# Shaping a minibinder against Mediator subunit 31

The binder covers a mostly helical surface of Mediator of RNA polymerase II transcription subunit 31 from Tilletia, where aromatic side chains lie among arginines, threonines and acidic residues.

Target sequence: MSAPLPLPLPASSPTPPTPAEREANQTRFSTELEFVSALSSPAYLASLAQRGVLHDARFVRYLHYLAQHWRTPEYARFVRYPAGLTMLGYLLEEDFRGAVGAEGWEEMARNKMVGHWATWRTASSSS

Starting minibinder, 79 residues: MSEEEERVEAIKEYLEEGKGEEEILRILREIKRRGGSDEEIENVLFDAFPLLLLNGASAEQLYKALDRIDELPEEVENE

Folding the sequences together gives this model.
Amino acid sequence: MSAPLPLPLPASSPTPPTPAEREANQTRFSTELEFVSALSSPAYLASLAQRGVLHDARFVRYLHYLAQHWRTPEYARFVRYPAGLTMLGYLLEEDFRGAVGAEGWEEMARNKMVGHWATWRTASSSS
Amino acid sequence: MSEEEERVEAIKEYLEEGKGEEEILRILREIKRRGGSDEEIENVLFDAFPLLLLNGASAEQLYKALDRIDELPEEVENE
């Protein structure tokens, strides 16, 4: 019985992971977990928008990479606050990435959990 | 031999020591110069993003560095 690696290795790897590979995998796991957890903070999300990263295609691919692993039950169990995973899912949508950068979004999200951003967007457009 | 894994580990070590964007660019340019794939470059970026962003690095500086990644290096530090 062996402990599973925190993150999957490439399926085409024919050899067992070396000690260095295991250590690197554990470091990546811890770093990604911290980042995903930070997404639960409206202030942090707004800061990402202010840094301009949310519109870079390379970073958007990174968000999809994170979602492929961290939103599964196997990895989600390590996330202390599920709001980070909810935000990660919303960040996959271009409209949400644009909304995070809008003035007033942080205050709205802080006052009410972002789980209703779709309602906020619909109300803005349908009135 | 896992050259890619050595590079990833070196990046993480440098980022954890606060060495920042210029070391990322050096590694990415080396991969590109030797004909490495876009996937190799992406793996380096995936290791760098959370460390830079959690440490308050400016995404604009990261973007400026990434936009320069296609430029030919002025010098190569090989023996």
């Amino acid at each position: 019985m062996s402990a599973p690696l925190p993150l999957p290795l490439p399926a085409s790897s024919p050899t067992p992971p070396t000690p260095a590979e295991r250590e690197a995998n554990q470091t990546r796991f811890s770093t990604e977990l911290e980042f995903v957890s930070a997404l639960s903070s409206p202030a942090y999300l707004a800061s990402l928008a202010q840094r301009g990263v949310l519109h870079d295609a390379r970073f958007v691919r990174y968000l999809h990479y994170l979602a492929q692993h961290w939103r599964t039950p196997e990895y989600a169990r390590f996330v202390r606050y599920p709001a980070g995973l909810t935000m990660l899912g919303y960040l996959l949508e271009e409209d949400f990435r644009g909304a995070v950068g809008a003035e007033g979004w942080e205050e709205m999200a802080r006052n009410k959990m972002v789980g209703h951003w779709a309602t906020w967007r619909t109300a803005s457009s349908s009135s | 031999m896992s050259e890619e894994e050595e590079r990833v580990e070196a990046i993480k070590e440098y980022l954890e020591e606060g060495k920042g964007e210029e070391e990322i660019l050096r590694i990415l340019r080396e991969i590109k110069r030797r004909g490495g794939s876009d996937e190799e470059i992406e793996n380096v970026l995936f290791d760098a993003f959370p460390l830079l962003l959690l440490n308050g690095a400016s995404a604009e500086q990261l973007y400026k560095a990434l936009d320069r990644i296609d430029e030919l290096p002025e010098e190569v530090e090989n023996e």

All structures and binding changes here are computed predictions, not laboratory observations. Each round mutates the binder, starting from the best design so far, and is compared with that design.

## Round 1: L66→Q

Can glutamine replace this helix 4 leucine? Predicted affinity is lower. L66 rests against target R58, and the variant cannot be placed reliably. A polar amide may suit the arginine's hydrocarbon stem less well.

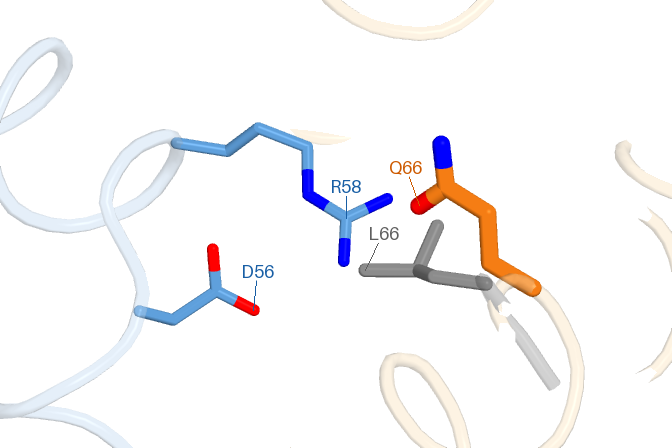
L66→Q near target D56 and R58, with the old side chain gray, the new one orange and target residues blue. Each close-up shows one of several predicted models, with close polar atoms joined by dashes; the text goes by what most predictions agree on, which may be fewer bonds.

## Round 2: L45→P and L66→E

What happens when two leucines change together? The pair lowers predicted affinity. Both originally touch target R58, and their replacements have no dependable pose. Proline may distort helix 3, while glutamate may sacrifice nonpolar packing.

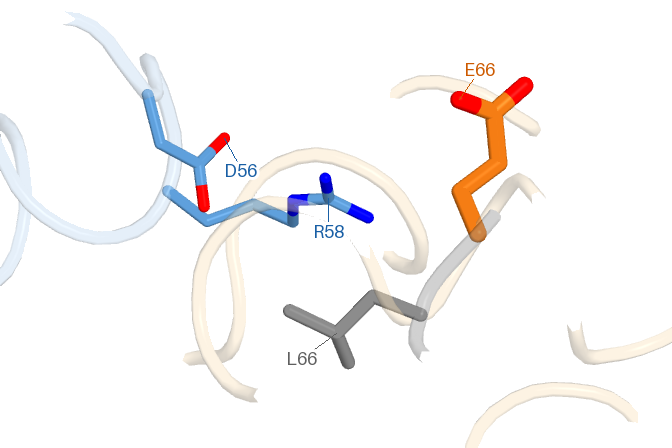
L66→E near target D56 and R58, with the variant overlaid on the earlier pose.

## Round 3: F49→M and L53→I

Are hydrophobic side chains interchangeable on helix 3? Here predicted affinity drops, and the binding geometry becomes uncertain. Originally, F49 meets target R58, F59 and Y62, while L53 meets target F35, L48 and F59. Shape probably matters at one or both positions.

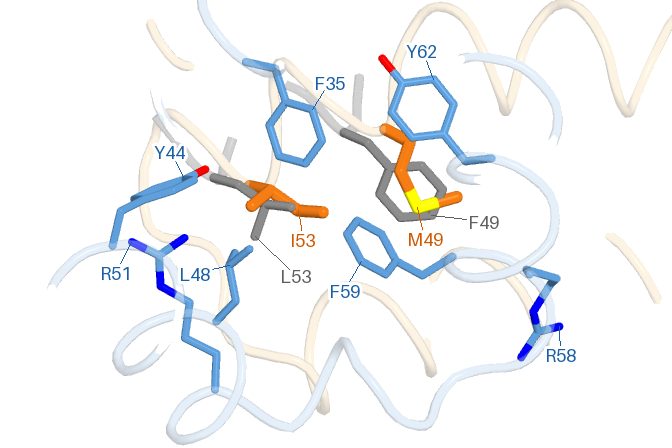
L53→I and F49→M among target F35, L48, R58, F59 and Y62.

## Round 4: K12→L, I24→A, L53→V and Y63→N

How does one mutation in each helix fare? Predicted affinity is lower, with no clear placement. Binder K12 and I24 have little or no target contact. Likelier causes are shortening L53 or removing the Y63 ring from target V53 and D56.

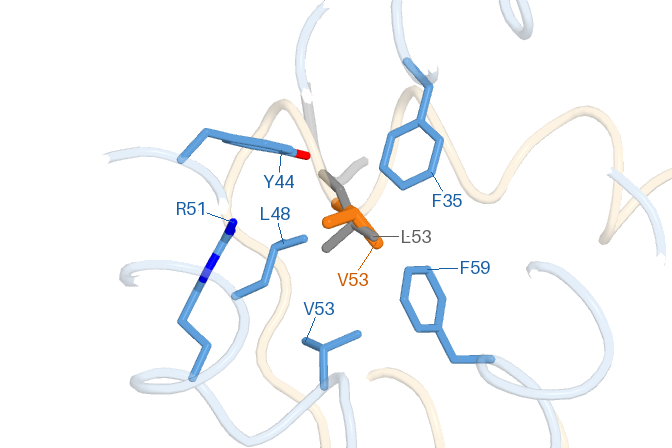
L53→V with target F35, Y44, L48 and F59.

## Round 5: Y63→F

What does removing this helix 4 hydroxyl do? Predicted affinity is higher, and Y63→F is carried forward. The ring keeps its contacts with target V53 and D56 and adds target F59, suggesting that a less polar ring settles better here.

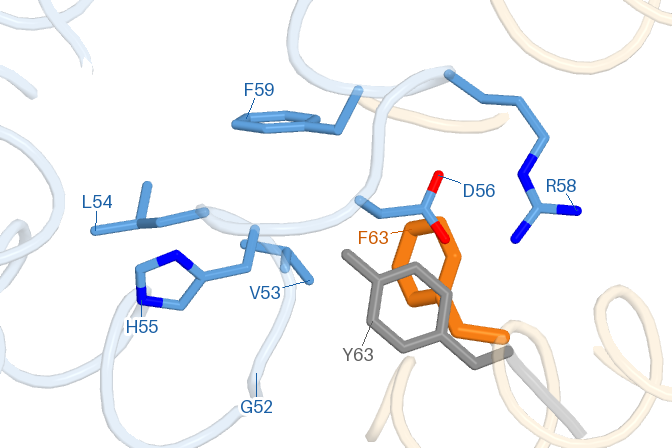
Y63→F beside target V53, D56 and F59.

## Round 6: D70→E

Does a longer acid on helix 4 matter? Predicted affinity is about the same, so D70 stays. Either side chain forms a salt bridge with target R58, whose flexibility may accommodate both lengths.

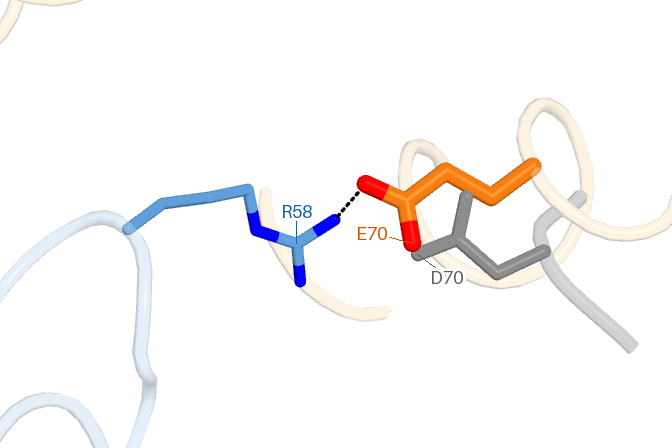
D70→E beside target R58.

## Round 7: E4→Y, K12→L, F46→Y and D67→E

How do these mutations across helices 1, 3 and 4 combine? Predicted affinity is far lower. Beforehand, E4 pairs with target R28, D67 pairs with target R58, and F46 lies against target R61, Y62 and Y65. Without a trustworthy new pose, the cause remains open.

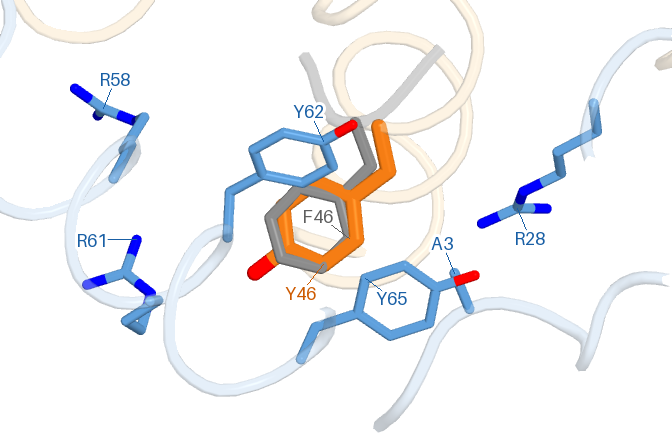
F46→Y with target R61, Y62 and Y65.

## Round 8: E4→Y, R26→E, D38→K and F46→Y

What if the same tyrosines accompany two charge reversals? Predicted affinity is again much lower, and the complex is unresolved. Binder R26 and D38 make no lasting target contact. That casts suspicion on the shared tyrosines, but neither is tested alone.

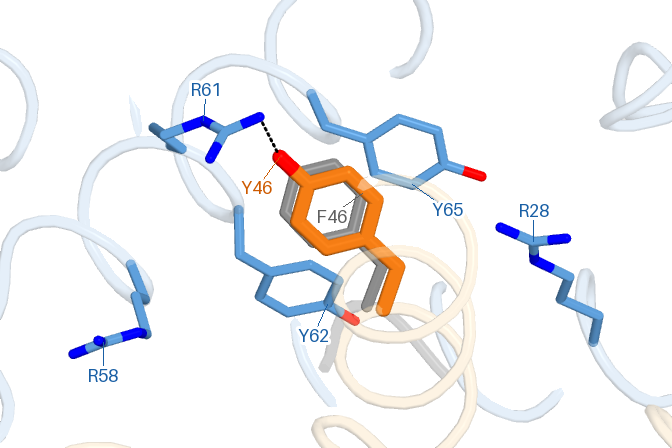
F46→Y near target R28, R61, Y62 and Y65.

## Round 9: E5→D, F46→I, D47→N and F49→M

What follows from replacing two acids and two rings? Predicted affinity falls sharply, leaving no reliable pose. Both phenylalanines originally contact target Y62, D47 pairs with target R28, and E5 touches target A24. Lost aromatic packing and a lost salt bridge could both contribute.

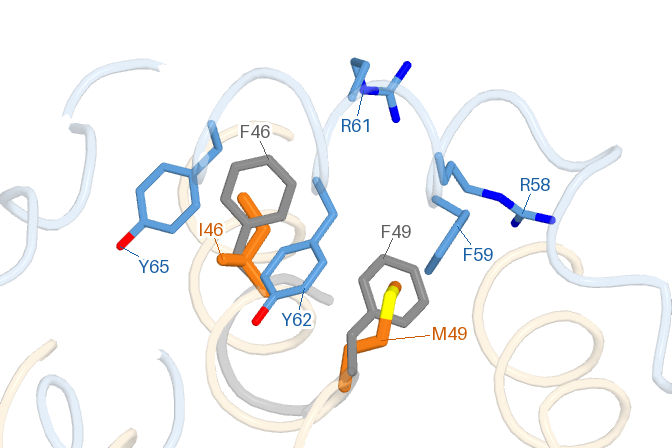
F46→I and F49→M beside target F59, Y62 and Y65.

## Round 10: A57→V

Does a bulkier loop residue make a difference? Predicted affinity hardly moves, and A57 remains. Alanine only grazes target R51 and valine has no persistent contact, so the added bulk apparently goes unused.

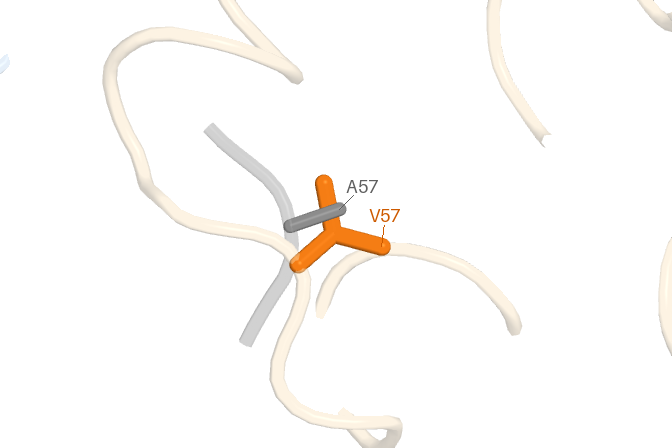
A57→V, with no target residue close enough to draw.

## Round 11: E4→Y and A59→G

How does adding a ring on helix 1 while trimming helix 4 turn out? Predicted affinity is higher, and both mutations are kept. Position 4 trades a salt bridge with target R28 for packing against target A24, while position 59 loses a faint contact with target V53. Binder E5 also reaches target A20. The new packing may help, but neither mutation is isolated.

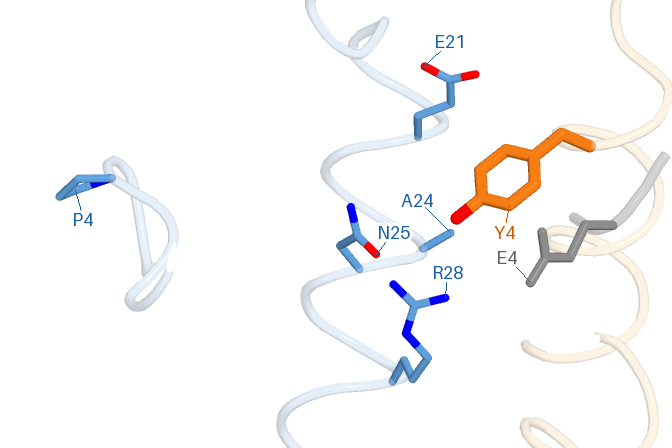
E4→Y near target E21, A24 and R28.

## Round 12: D47→H

What does histidine offer at this helix 3 position? Predicted affinity is essentially level, so the mutation is set aside. Aspartate now only brushes target R28, whereas histidine packs against it and forms a hydrogen bond. Other contacts shift, and losses such as binder Y4 leaving target A24 may offset the gains.

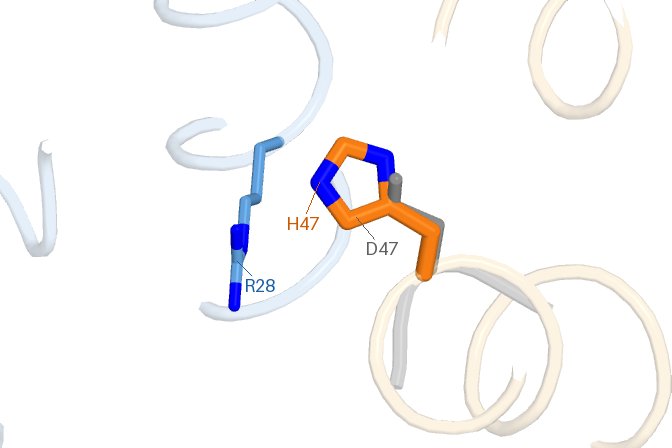
D47→H beside target R28.

## Round 13: N43→H, F46→Y, D47→H and P50→T

What comes of remodelling one face of helix 3? Predicted affinity is far higher, and all four mutations are carried forward.

Where N43 had no stable contact, H43 hydrogen-bonds to target R28 and packs against it and target Y65. Y46 keeps target Y62 and Y65 but leaves R61. H47 lies across target T27, R28 and T31, hydrogen-bonding to T31. T50 retains proline's packing against target T31 and F35 and makes a hydrogen bond to target Y62.

The binder also shifts, bringing its L62 onto target V53 and breaking the salt bridge from its E42 to target R61. Side chains that both pack and hydrogen-bond seem to suit this partly polar patch, and removing proline may relax the helix. Credit belongs to the set: D47→H alone changes little, and F46→Y also appears in two unfavorable combinations.

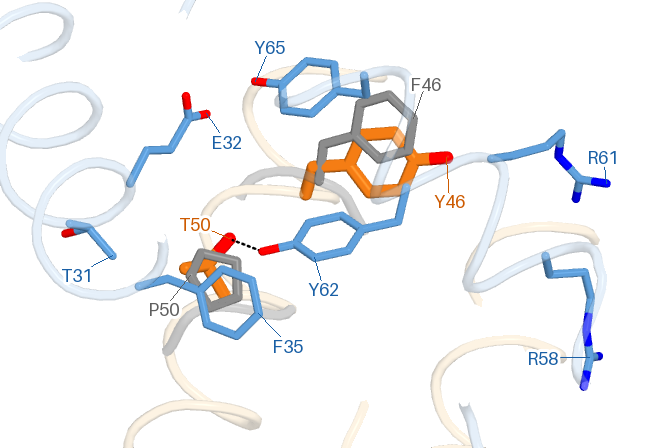
P50→T and F46→Y with target T31, F35, Y62 and Y65.

## Round 14: E5→A

Does this helix 1 glutamate matter? Predicted affinity is roughly unchanged, and E5 is retained. Alanine removes a close approach to the negative charge of target E23 but also gives up packing against target T27. The effects may cancel.

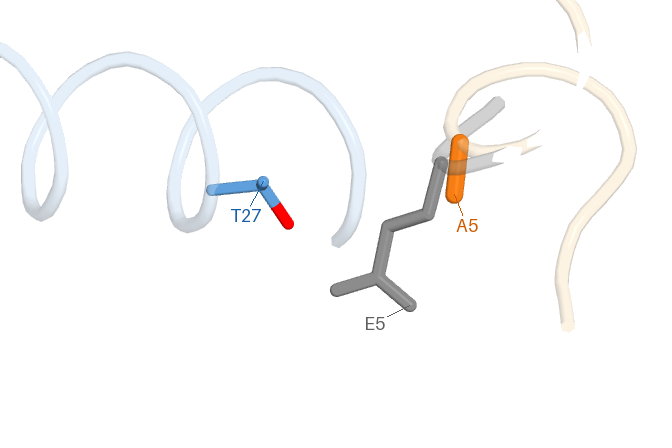
E5→A near target T27.

## Round 15: L62→I

Can an isomer stand in on helix 4? Predicted affinity is far lower. Both side chains touch target V53, so the contacts do not explain the loss. Isoleucine's branching near the backbone might fit the helix less well.

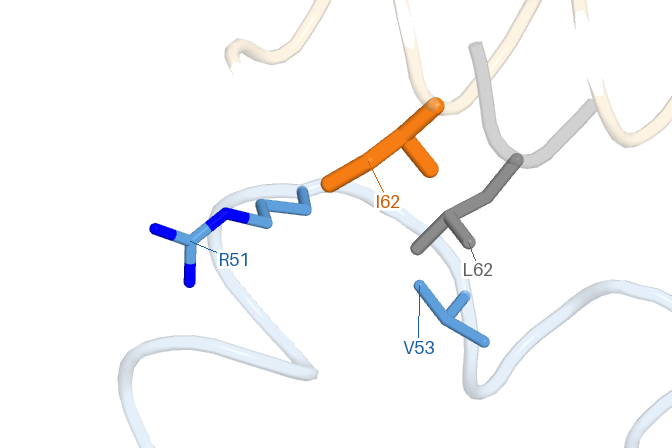
L62→I beside target R51 and V53.

## Round 16: H47→E

How does an acid fare at position 47 now? It gives much lower predicted affinity and no credible placement. Glutamate could in principle pair with target R28, but probably cannot reproduce histidine's packing across target T27, R28 and T31 together with its hydrogen bond to T31.

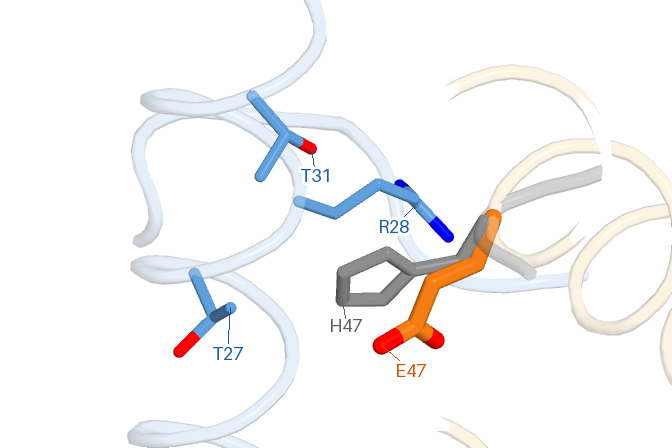
H47→E with target T27, R28 and T31.

## Round 17: D70→M

What if this helix 4 acid becomes hydrophobic? Predicted affinity drops steeply. D70 packs against target R58 and forms a salt bridge with target R61, whereas methionine touches target Y62. Binder H43 also loses its hydrogen bond to target R28. The charge may help keep the interface aligned.

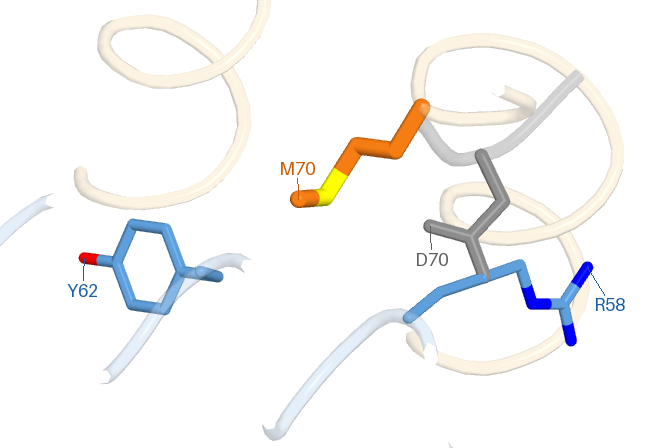
D70→M near target R58 and Y62, with the old binder overlaid on the new pose.

## Round 18: Y4→L and L53→Y

Can tyrosine and leucine trade places? The swap leaves predicted affinity far lower. Position 4 lets go of target A24, while Y53 keeps leucine's contacts and adds target V53. The binder shifts, losing the histidine hydrogen bonds to target R28 and T31. The larger ring may displace helix 3, though either mutation could contribute.

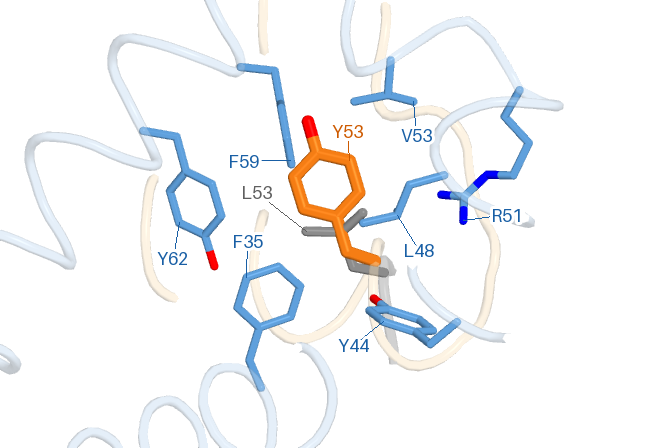
L53→Y among target F35, Y44, V53, F59 and Y62.

## Round 19: L66→A

Is a methyl group enough at this helix 4 position? Predicted affinity is much lower, and the pose is uncertain. Leucine spans target R58 and F59, which alanine is probably too short to do.

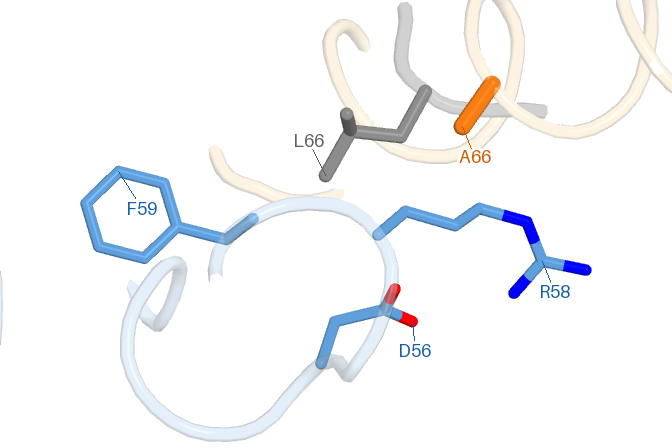
L66→A near target D56, R58 and F59.

## The resulting design

The best design overall comes from round 13, with far higher predicted affinity than the start and a confidently modelled interface. It carries E4→Y, N43→H, F46→Y, D47→H, P50→T, A59→G and Y63→F.

Final sequence: MSEYEERVEAIKEYLEEGKGEEEILRILREIKRRGGSDEEIEHVLYHAFTLLLLNGASGEQLFKALDRIDELPEEVENE

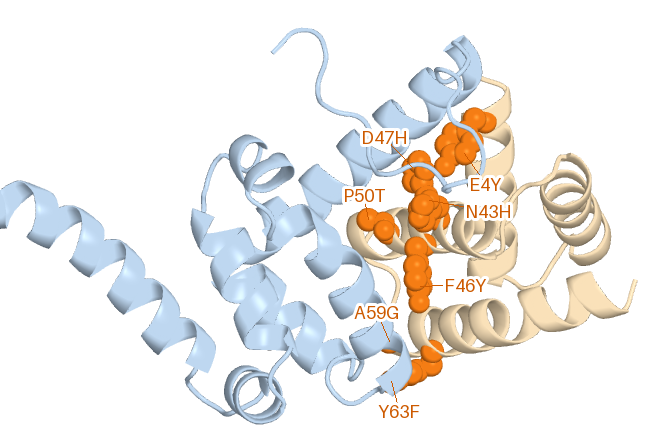
The final complex, with the target pale blue, the binder pale orange and side chains that differ from the start as orange spheres.

## What this target wants from a binder

The predictions favor a hydrophobic center, with binder F49, L53 and L54 covering the patch formed by target F35, F59 and Y62. On helix 4, they favor leucine at 62 and phenylalanine at 63 against target V53, and leucine at 66 against target R58 and F59.

Beside this center, they favor binder H43, Y46, H47 and T50 as a group, combining packing with hydrogen bonds to target R28, T31 and Y62. Acids at binder positions 67 and 70 complement target R58 and R61, while binder positions 5 and 57 tolerate the substitutions tried.

They disfavor a small or polar residue at binder position 66, isoleucine at 62, methionine at 70 and glutamate in place of H47. Replacing binder F49 or L53 also looks risky, although those mutations appear only in combinations.